# A minibinder on the helix and strands of a phage protein

The surface this binder covers combines a helix with neighbouring strands, and its hydrophobic side chains are bordered by arginines. It belongs to the coil containing protein from unclassified Caudoviricetes.

Target sequence: MLIYDKHRYNCAHHAIRRINELVGCDIHWSDGDEWQVEFVRTLRETFTPSKTPVDNCLVVMTDQLGAFHLGVYRNYMVEHNYVDNVILSDLGTIKEEFKRVRYYEYKNKAV

Starting binder, a 91-residue minibinder: MKSYRELLTSVARKLIEVAKSFAGDEEVKSIVEEYQKLLDSVDYKSDDDQFEVMEQMVEEVLKLSLKSSPSPESEVLDIFFDFYDEFSEDN

Predicted structure:
Amino acid sequence: MLIYDKHRYNCAHHAIRRINELVGCDIHWSDGDEWQVEFVRTLRETFTPSKTPVDNCLVVMTDQLGAFHLGVYRNYMVEHNYVDNVILSDLGTIKEEFKRVRYYEYKNKAV
Amino acid sequence: MKSYRELLTSVARKLIEVAKSFAGDEEVKSIVEEYQKLLDSVDYKSDDDQFEVMEQMVEEVLKLSLKSSPSPESEVLDIFFDFYDEFSEDN
Repeated sequence: MLIYDKHRYNCAHHAIRRINELVGCDIHWSDGDEWQVEFVRTLRETFTPSKTPVDNCLVVMTDQLGAFHLGVYRNYMVEHNYVDNVILSDLGTIKEEFKRVRYYEYKNKAV
Repeated sequence: MKSYRELLTSVARKLIEVAKSFAGDEEVKSIVEEYQKLLDSVDYKSDDDQFEVMEQMVEEVLKLSLKSSPSPESEVLDIFFDFYDEFSEDN
């Protein structure tokens, strides 16, 4: 069954598109399997881990089966494409559904 | 507080175990040899260069895993996330 891989692909591409819109960057991941390598490079080059959520940060969630799901944090909610629907979930709901939640803040801050 | 070599050694061991789950013996041997060379040099590298070593280790196994069916790419990415999180706390 490939539902699992499809969900990760769909949520990841939604998340990065929303990040581009919200912070004005131009990050693109390929549609092929290589997007995971591009994701690693994106996190190294463009994002910094954060212990707490900040608006417009990338949210990396790990489900009970060990797969990741991606979303964007804004206004106390996580926006994510979950099973073909973009929904807003509060952090309490997210932390109940996912066994691990990580935050990555966009690095390119003008002073 | 761990040295970067200790952190990278932990990452290397985890990545080798994932590679063993899907790759052939020659591919795993090549990974082990490459990782040993990278680890032998790490104490002489800057912090940025040490982080780049981790990225190289992750990317190598990640690229190999994407050719496999079933692919363990989620396990590889989880190793990267844990290291990057810990690396950034020490900086």

The binder's helix 3 lies along the target helix, from Asp33 to Arg44. Its helix 4 touches the same helix and reaches across to target Phe68, Arg100, Arg102 and Tyr104 on the strands. All structures here are computed, as is every verdict on whether binding rises, falls or holds; nothing is measured.

Each design is compared with the parent, the best design up to that point. Replacements are always in the binder.

## The two contact helices

What happens if Leu66 goes to Gln and Leu77 to Tyr? These leucines rest against target Asp33 and Phe68, respectively. Predicted binding is reduced, and the design has no reliable placement on the target. A bulkier, more polar residue may fit poorly beside Phe68, but either replacement could be responsible.

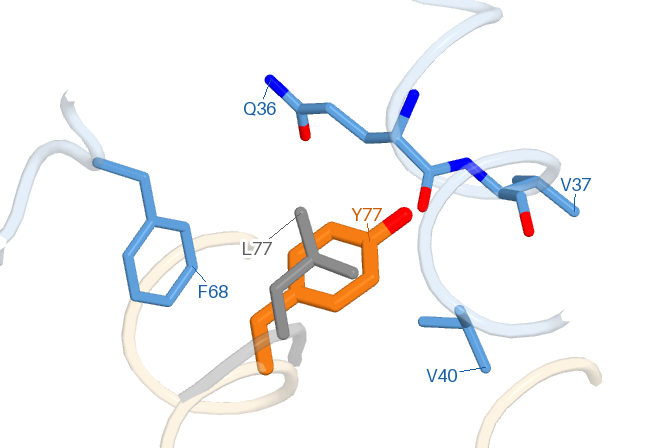
Leu77 to Tyr near target Val37, Val40 and Phe68, with the old side chain gray, the new one orange and target residues blue. Here and below, any dashes link polar atoms that lie close in one sampled model; the text counts only contacts that most of the models share.

How about Glu55 to Ala with Asp85 to Tyr? Glu55 forms a salt bridge with target Arg44, while Asp85 pairs with target Arg102 and hydrogen-bonds to Tyr104. The combination is predicted to destabilize the complex greatly. No trustworthy bound arrangement emerges, though removing acids that face arginines on both sides of the site is a plausible cause.

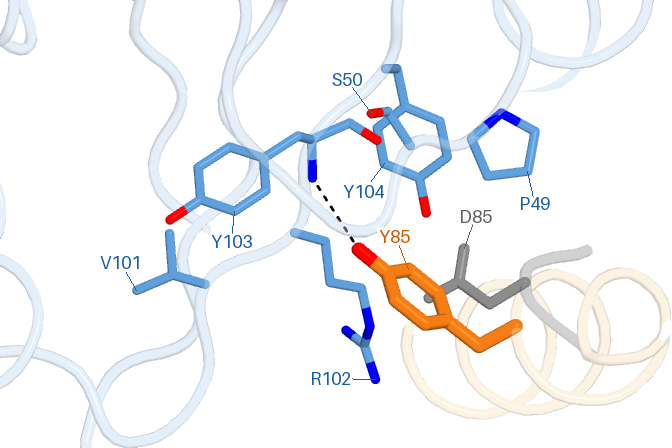
Asp85 to Tyr beside target Pro49, Arg102 and Tyr104.

What follows from Leu77 to Arg, Asp78 to Glu and Tyr84 to Gln? Leu77 touches target Phe68, and Asp78 pairs with Arg102. Tyr84 lies against target Leu43, Arg44 and Pro49 and hydrogen-bonds to the backbone of Leu43 and Phe47. Predicted binding is sharply reduced, and the binder's position becomes uncertain. Trading a leucine and an aromatic ring for polar groups probably gives up too much hydrophobic contact.

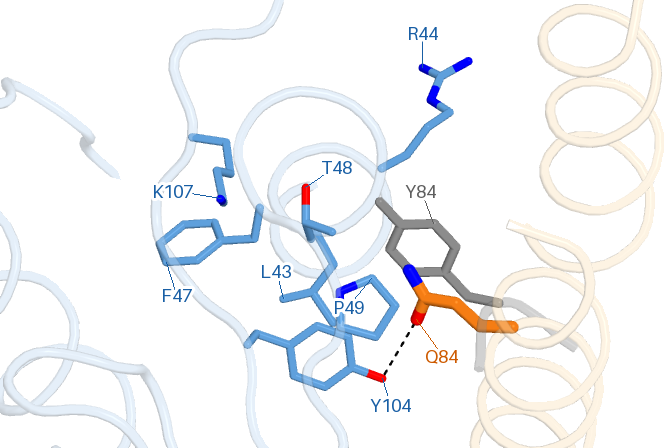
Tyr84 to Gln among target Leu43, Arg44, Phe47 and Pro49.

Where do Lys63 to Arg, Leu77 to Lys and Asp85 to Pro lead? Lys63 touches target Val37, close to the like charge of Arg41. Leu77 meets target Phe68, and Asp85 engages Arg102 and Tyr104. The predicted destabilization is large, again without a dependable model of the complex. Proline removes an acid and tends to break helices, while lysine brings charge to a hydrophobic contact, so both are suspects.

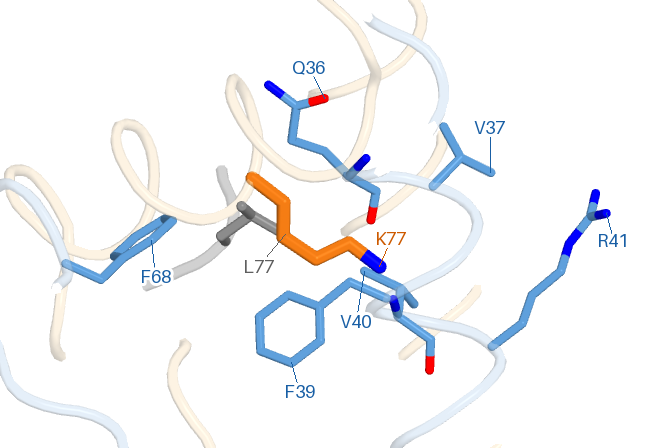
Leu77 to Lys, laid onto the parent's pose, near target Phe39, Val40 and Phe68.

## The polar contacts of helix 4

What does Asp82 to Tyr do alone? The aspartate forms salt bridges with target Arg100 and Arg102. This replacement reduces predicted binding and leaves the docking in doubt. A neutral ring probably cannot substitute for a carboxylate between these positive charges.

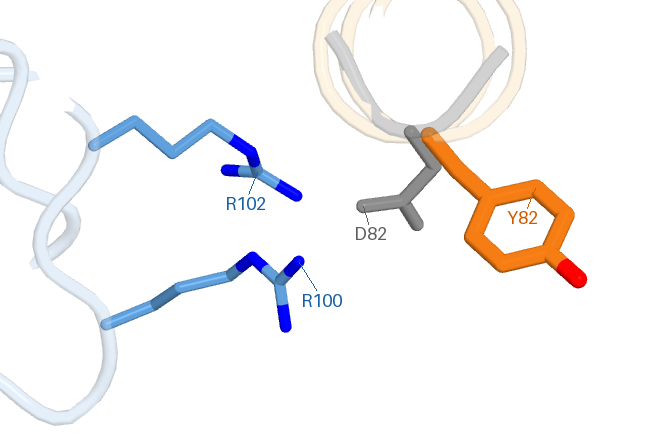
Asp82 to Tyr facing target Arg100 and Arg102.

And Ser74 to Thr, Asp82 to Glu and Glu89 to His? Ser74 hydrogen-bonds to target Arg8 and touches Phe68, Asp82 pairs with target Arg100 and Arg102, and Glu89 leans on target Lys51. Together they are predicted to destabilize the complex. Thr74 lies against target Gly66, Ala67 and Phe68 without the hydrogen bond, Glu82 only grazes Arg102, and His89 finds no lasting partner. The lost salt bridges suggest that length matters at 82 as well as charge, although the other replacements may contribute.

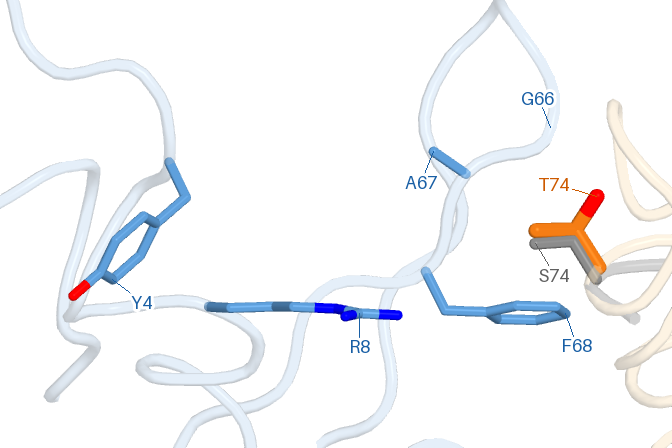
Ser74 to Thr near target Arg8, Gly66, Ala67 and Phe68.

## Around the target's Arg44

What comes of Phe51 to Ala, at a position where the ring rests on target Arg44? Predicted binding is improved, and this design becomes the parent. Ala51 still touches Arg44. Binder Glu55 gains a salt bridge with target Arg41, and binder Val58 now meets target Val40. Removing the ring may let helix 3 settle more comfortably along the target helix.

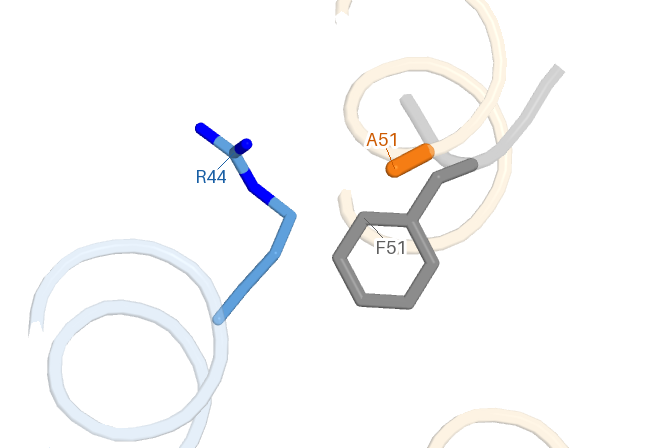
Phe51 to Ala beside target Arg44.

How does the new parent respond to Glu52 to Tyr, Leu66 to Val and Ser74 to Asp? Glu52 only brushes target Arg44, Leu66 lightly contacts Asp33, Gln36 and Val37, and Ser74 hydrogen-bonds to Arg8. Predicted binding falls steeply. Tyr52 rests on Arg44, and Asp74 pairs with Arg8 and touches target Ala67 and Phe68, while Val66 loses steady contact. These contacts do not explain so large a drop, though valine's poor fit to helices may play a part.

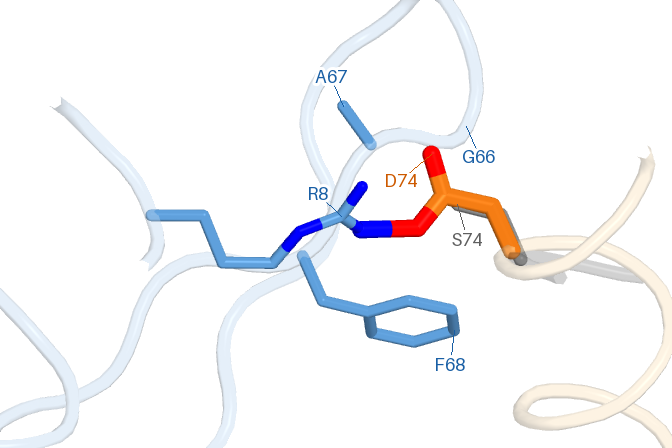
Ser74 to Asp near target Arg8, Ala67 and Phe68.

What about Ala51 to Gly with Asp82 to Gly? The alanine touches target Arg44, and the aspartate pairs with Arg100 and Arg102. The result is reduced predicted binding. Gly51 makes a backbone hydrogen bond to Arg44, but Gly82 hardly reaches Arg102, and binder Asp85 loses a salt bridge it makes with Arg100 in this parent. Lost charge pairing and glycine's loosening of helices are both reasonable explanations.

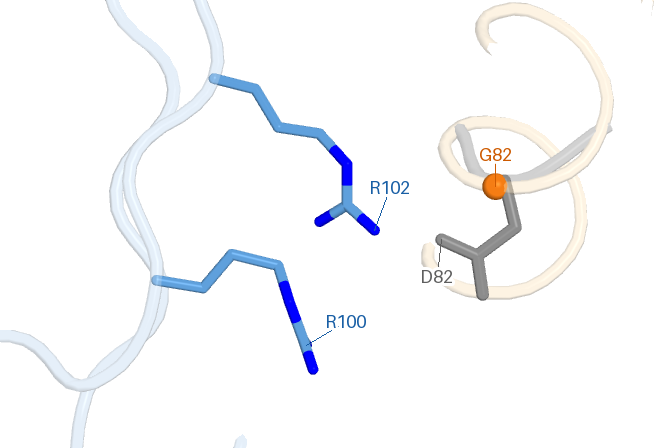
Asp82 to Gly opposite target Arg100 and Arg102.

## Helix 4 against the strands

Does Asp78 to Glu alone make a difference, given the aspartate's salt bridge with target Arg102? Predicted binding is essentially unchanged, and the parent stays. Glu78 keeps the bridge and touches target Phe68, while binder Asp85 lets go of Arg100. Either acid appears to serve here, which points toward Arg77 or Gln84 as the trouble in the earlier design containing Glu78.

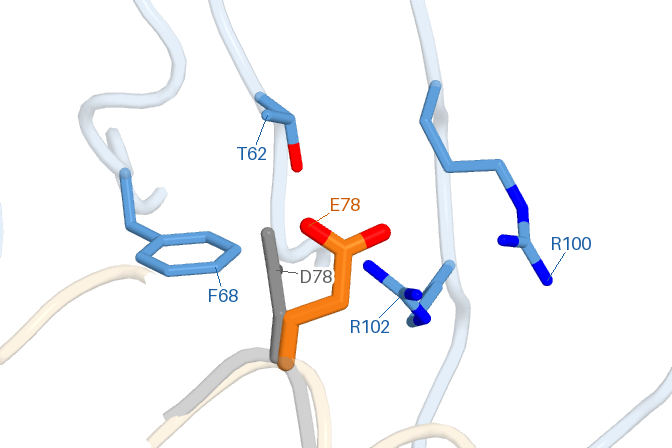
Asp78 to Glu near target Phe68, Arg100 and Arg102.

What is the effect of Phe81 to Leu and Tyr84 to Met? Phe81 sits among target Phe39, Leu43, Val60 and Arg102. Tyr84 covers target Leu43, Arg44 and Pro49 and hydrogen-bonds to the nearby backbone. The pair is predicted to destabilize the complex. Leu81 contacts target Phe68, Arg102 and Tyr104, while Met84 keeps Leu43 and Arg44 but lacks the hydrogen bonds. In this parent, the smaller side chains seem not to make up for what the rings supply.

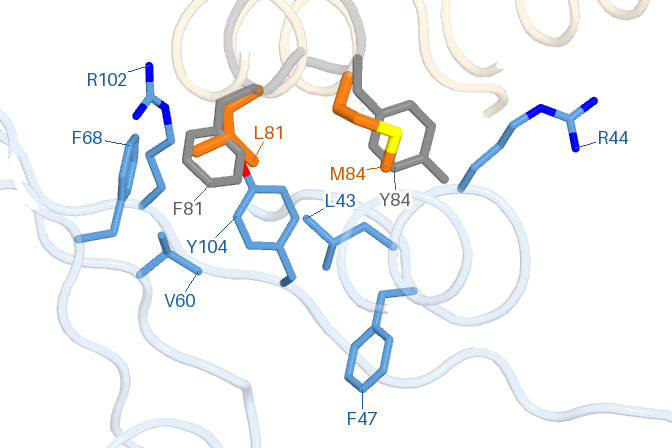
Phe81 to Leu and Tyr84 to Met among target Leu43, Arg44, Val60, Phe68, Arg102 and Tyr104.

## Helix 3 and its neighbours on helix 4

How do Glu55 to Thr and Ser74 to Asn fare? Glu55 pairs with target Arg41 and Arg44 but lies near the like charge of target Glu45. Ser74 hydrogen-bonds to target Arg8. These replacements are predicted to stabilize the complex, and both pass into the new parent.

Thr55 touches Arg44, and other binder acids take over the salt bridges: Asp48 with Arg44, and Glu52 with Arg41. Asn74 keeps the bond to Arg8 and adds contact with target Gly66, Ala67 and Phe68. Relief of repulsion, broader contact or both could account for the gain.

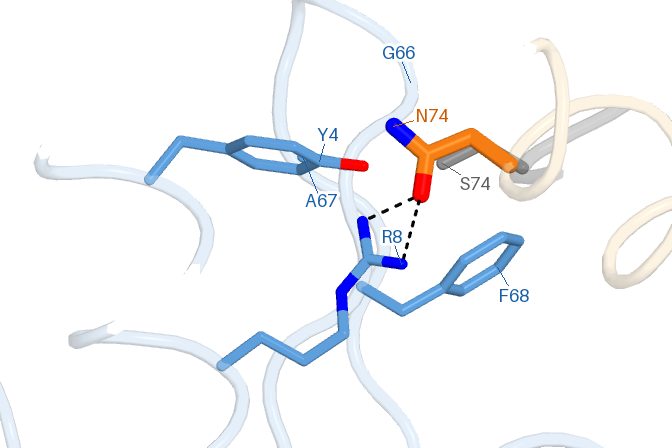
Ser74 to Asn beside target Arg8, Gly66, Ala67 and Phe68.

What if Glu59, which touches target Val37 and pairs with Arg41, goes to Asp? Predicted binding is reduced. Asp59 keeps the salt bridge but no longer reaches Val37, and binder Glu52 comes near the negative charge of target Glu45. Glutamate's extra length probably lets it meet Arg41 without disturbing its neighbours.

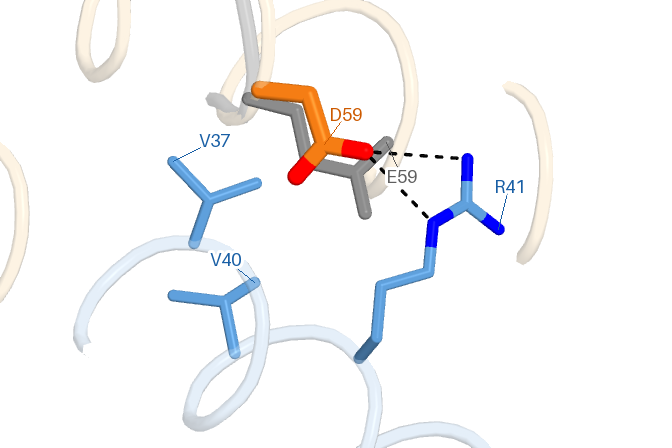
Glu59 to Asp near target Val37, Val40 and Arg41.

What happens with Ala51 to Leu, Phe81 to Leu and Tyr84 to Met? Ala51 touches target Arg44, Phe81 contacts Phe39, Leu43, Val60, Phe68 and Arg102, and Tyr84 lies over Leu43, Arg44 and Pro49 with its backbone hydrogen bonds. This design improves predicted binding and becomes the parent, carrying all three forward.

Leu51 rests on target Arg44, Leu81 on Phe39, Phe68, Arg102 and Tyr104, and Met84 on Pro49. Binder Glu52 adds a salt bridge to Arg44, Glu73 reaches target Gln36, and Leu77 reaches Phe39, although Asn74 loses its bond to Arg8. The same replacements at 81 and 84 reduce predicted binding in the earlier parent, so their value seems to depend on context. Leu51, Thr55 and Asn74 all differ from that earlier design, and none can take sole credit.

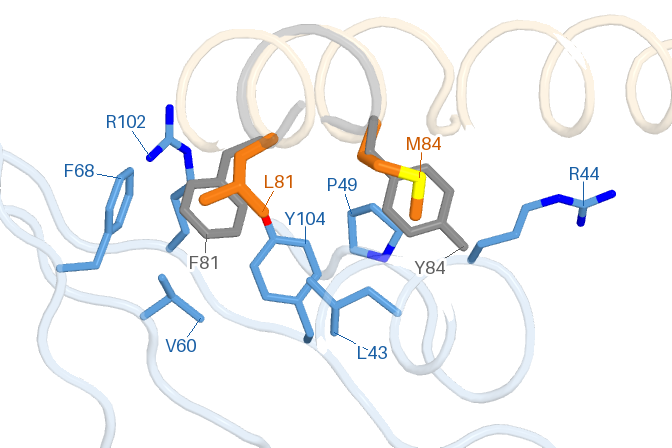
Phe81 to Leu and Tyr84 to Met among target Leu43, Pro49, Phe68, Arg102 and Tyr104.

What does Gln56 to Asp bring, where the glutamine only skims target Arg41? The replacement is predicted to destabilize the complex. Asp56 forms a salt bridge with Arg41 and binder Glu59 regains target Val37, so the contacts do not account for the loss. Perhaps another acid crowds binder Glu52 and Glu59, which already pair with that arginine.

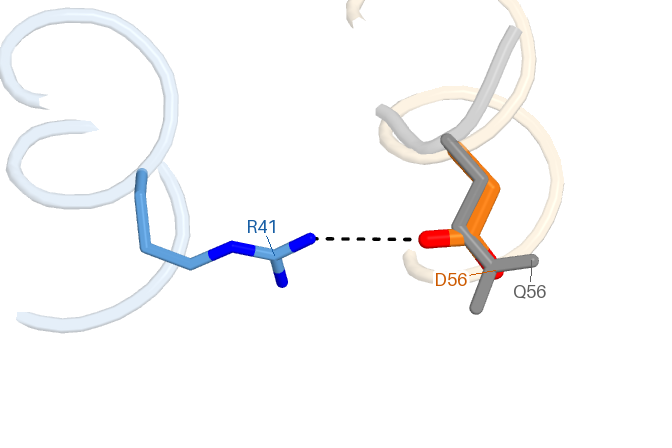
Gln56 to Asp beside target Arg41.

## The edges of the interface

How does Ser88 to Tyr behave, in the loop after helix 4 where the serine touches target Pro49? It leaves predicted binding about the same, and the parent is kept. Tyr88 covers target Thr48 as well as Pro49, but extra contact at this edge apparently adds little.

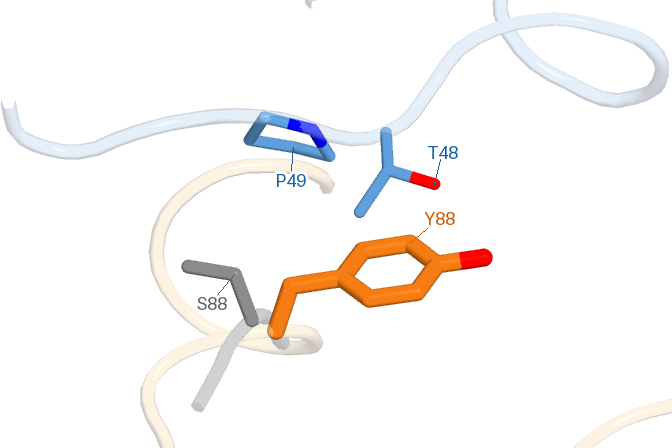
Ser88 to Tyr near target Thr48 and Pro49.

What results from Glu59 to Asp, Asn74 to Leu and Glu89 to Gly? Glu59 pairs with target Arg41, Asn74 lies against Gly66, Ala67 and Phe68, and Glu89 has only a faint contact with target Lys51. Predicted binding is greatly reduced. Asp59 keeps its salt bridge, Leu74 loses Gly66, Gly89 has no steady partner, and binder Asp78 slips off Phe68. Asp59 is unfavourable alone in an earlier parent, and a poorer fit at 74 or a floppier tail may add to the cost.

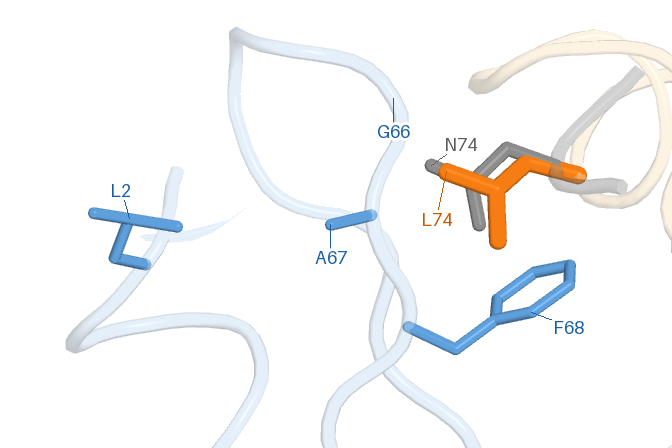
Asn74 to Leu near target Gly66, Ala67 and Phe68.

## The whole interface

The best design carries Phe51 to Leu, Glu55 to Thr, Ser74 to Asn, Phe81 to Leu and Tyr84 to Met. Its predicted binding is greatly improved over the start, and its interface is modelled with confidence.

Final sequence: MKSYRELLTSVARKLIEVAKSFAGDEEVKSIVEEYQKLLDSVDYKSDDDQLEVMTQMVEEVLKLSLKSSPSPENEVLDIFLDFMDEFSEDN

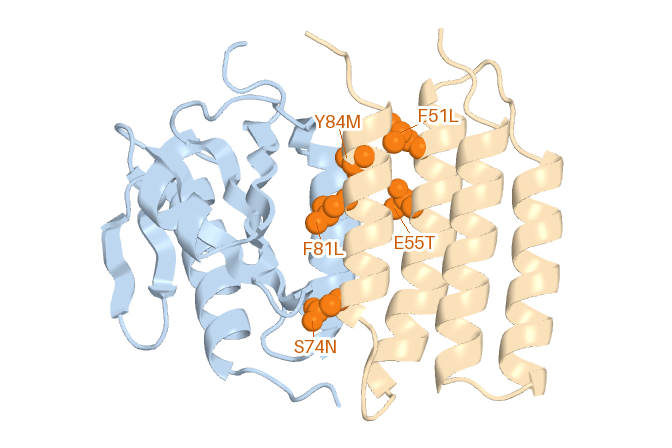
The final complex, with the target pale blue, the binder pale orange and side chains that differ from the start as orange spheres.

The predictions favor a hydrophobic centre flanked by well-placed acids. Binder Val58, Leu62, Leu77, Phe80 and Leu81 cover the patch formed by target Val37, Phe39, Val40, Leu43 and Phe68, and Met84 reaches Pro49. Leucine at 81 and methionine at 84 are favored only in the company of Leu51, Thr55 and Asn74.

On one flank, binder Asp48, Glu52 and Glu59 answer target Arg41 and Arg44, with glutamate preferred at 59 and alanine or leucine at 51. On the other, binder Asp78, Asp82 and Asp85 answer target Arg100 and Arg102. Position 78 accepts either acid, while 82 does best as aspartate. Asparagine suits 74 beside target Gly66 to Phe68, and 88 tolerates serine or tyrosine.

The predictions argue against removing the acids at 82 or 85, shortening Glu59 or adding an acid at 56. They also discourage charge at 77 and glycine or proline within the contact helices, though that evidence comes only from combined replacements.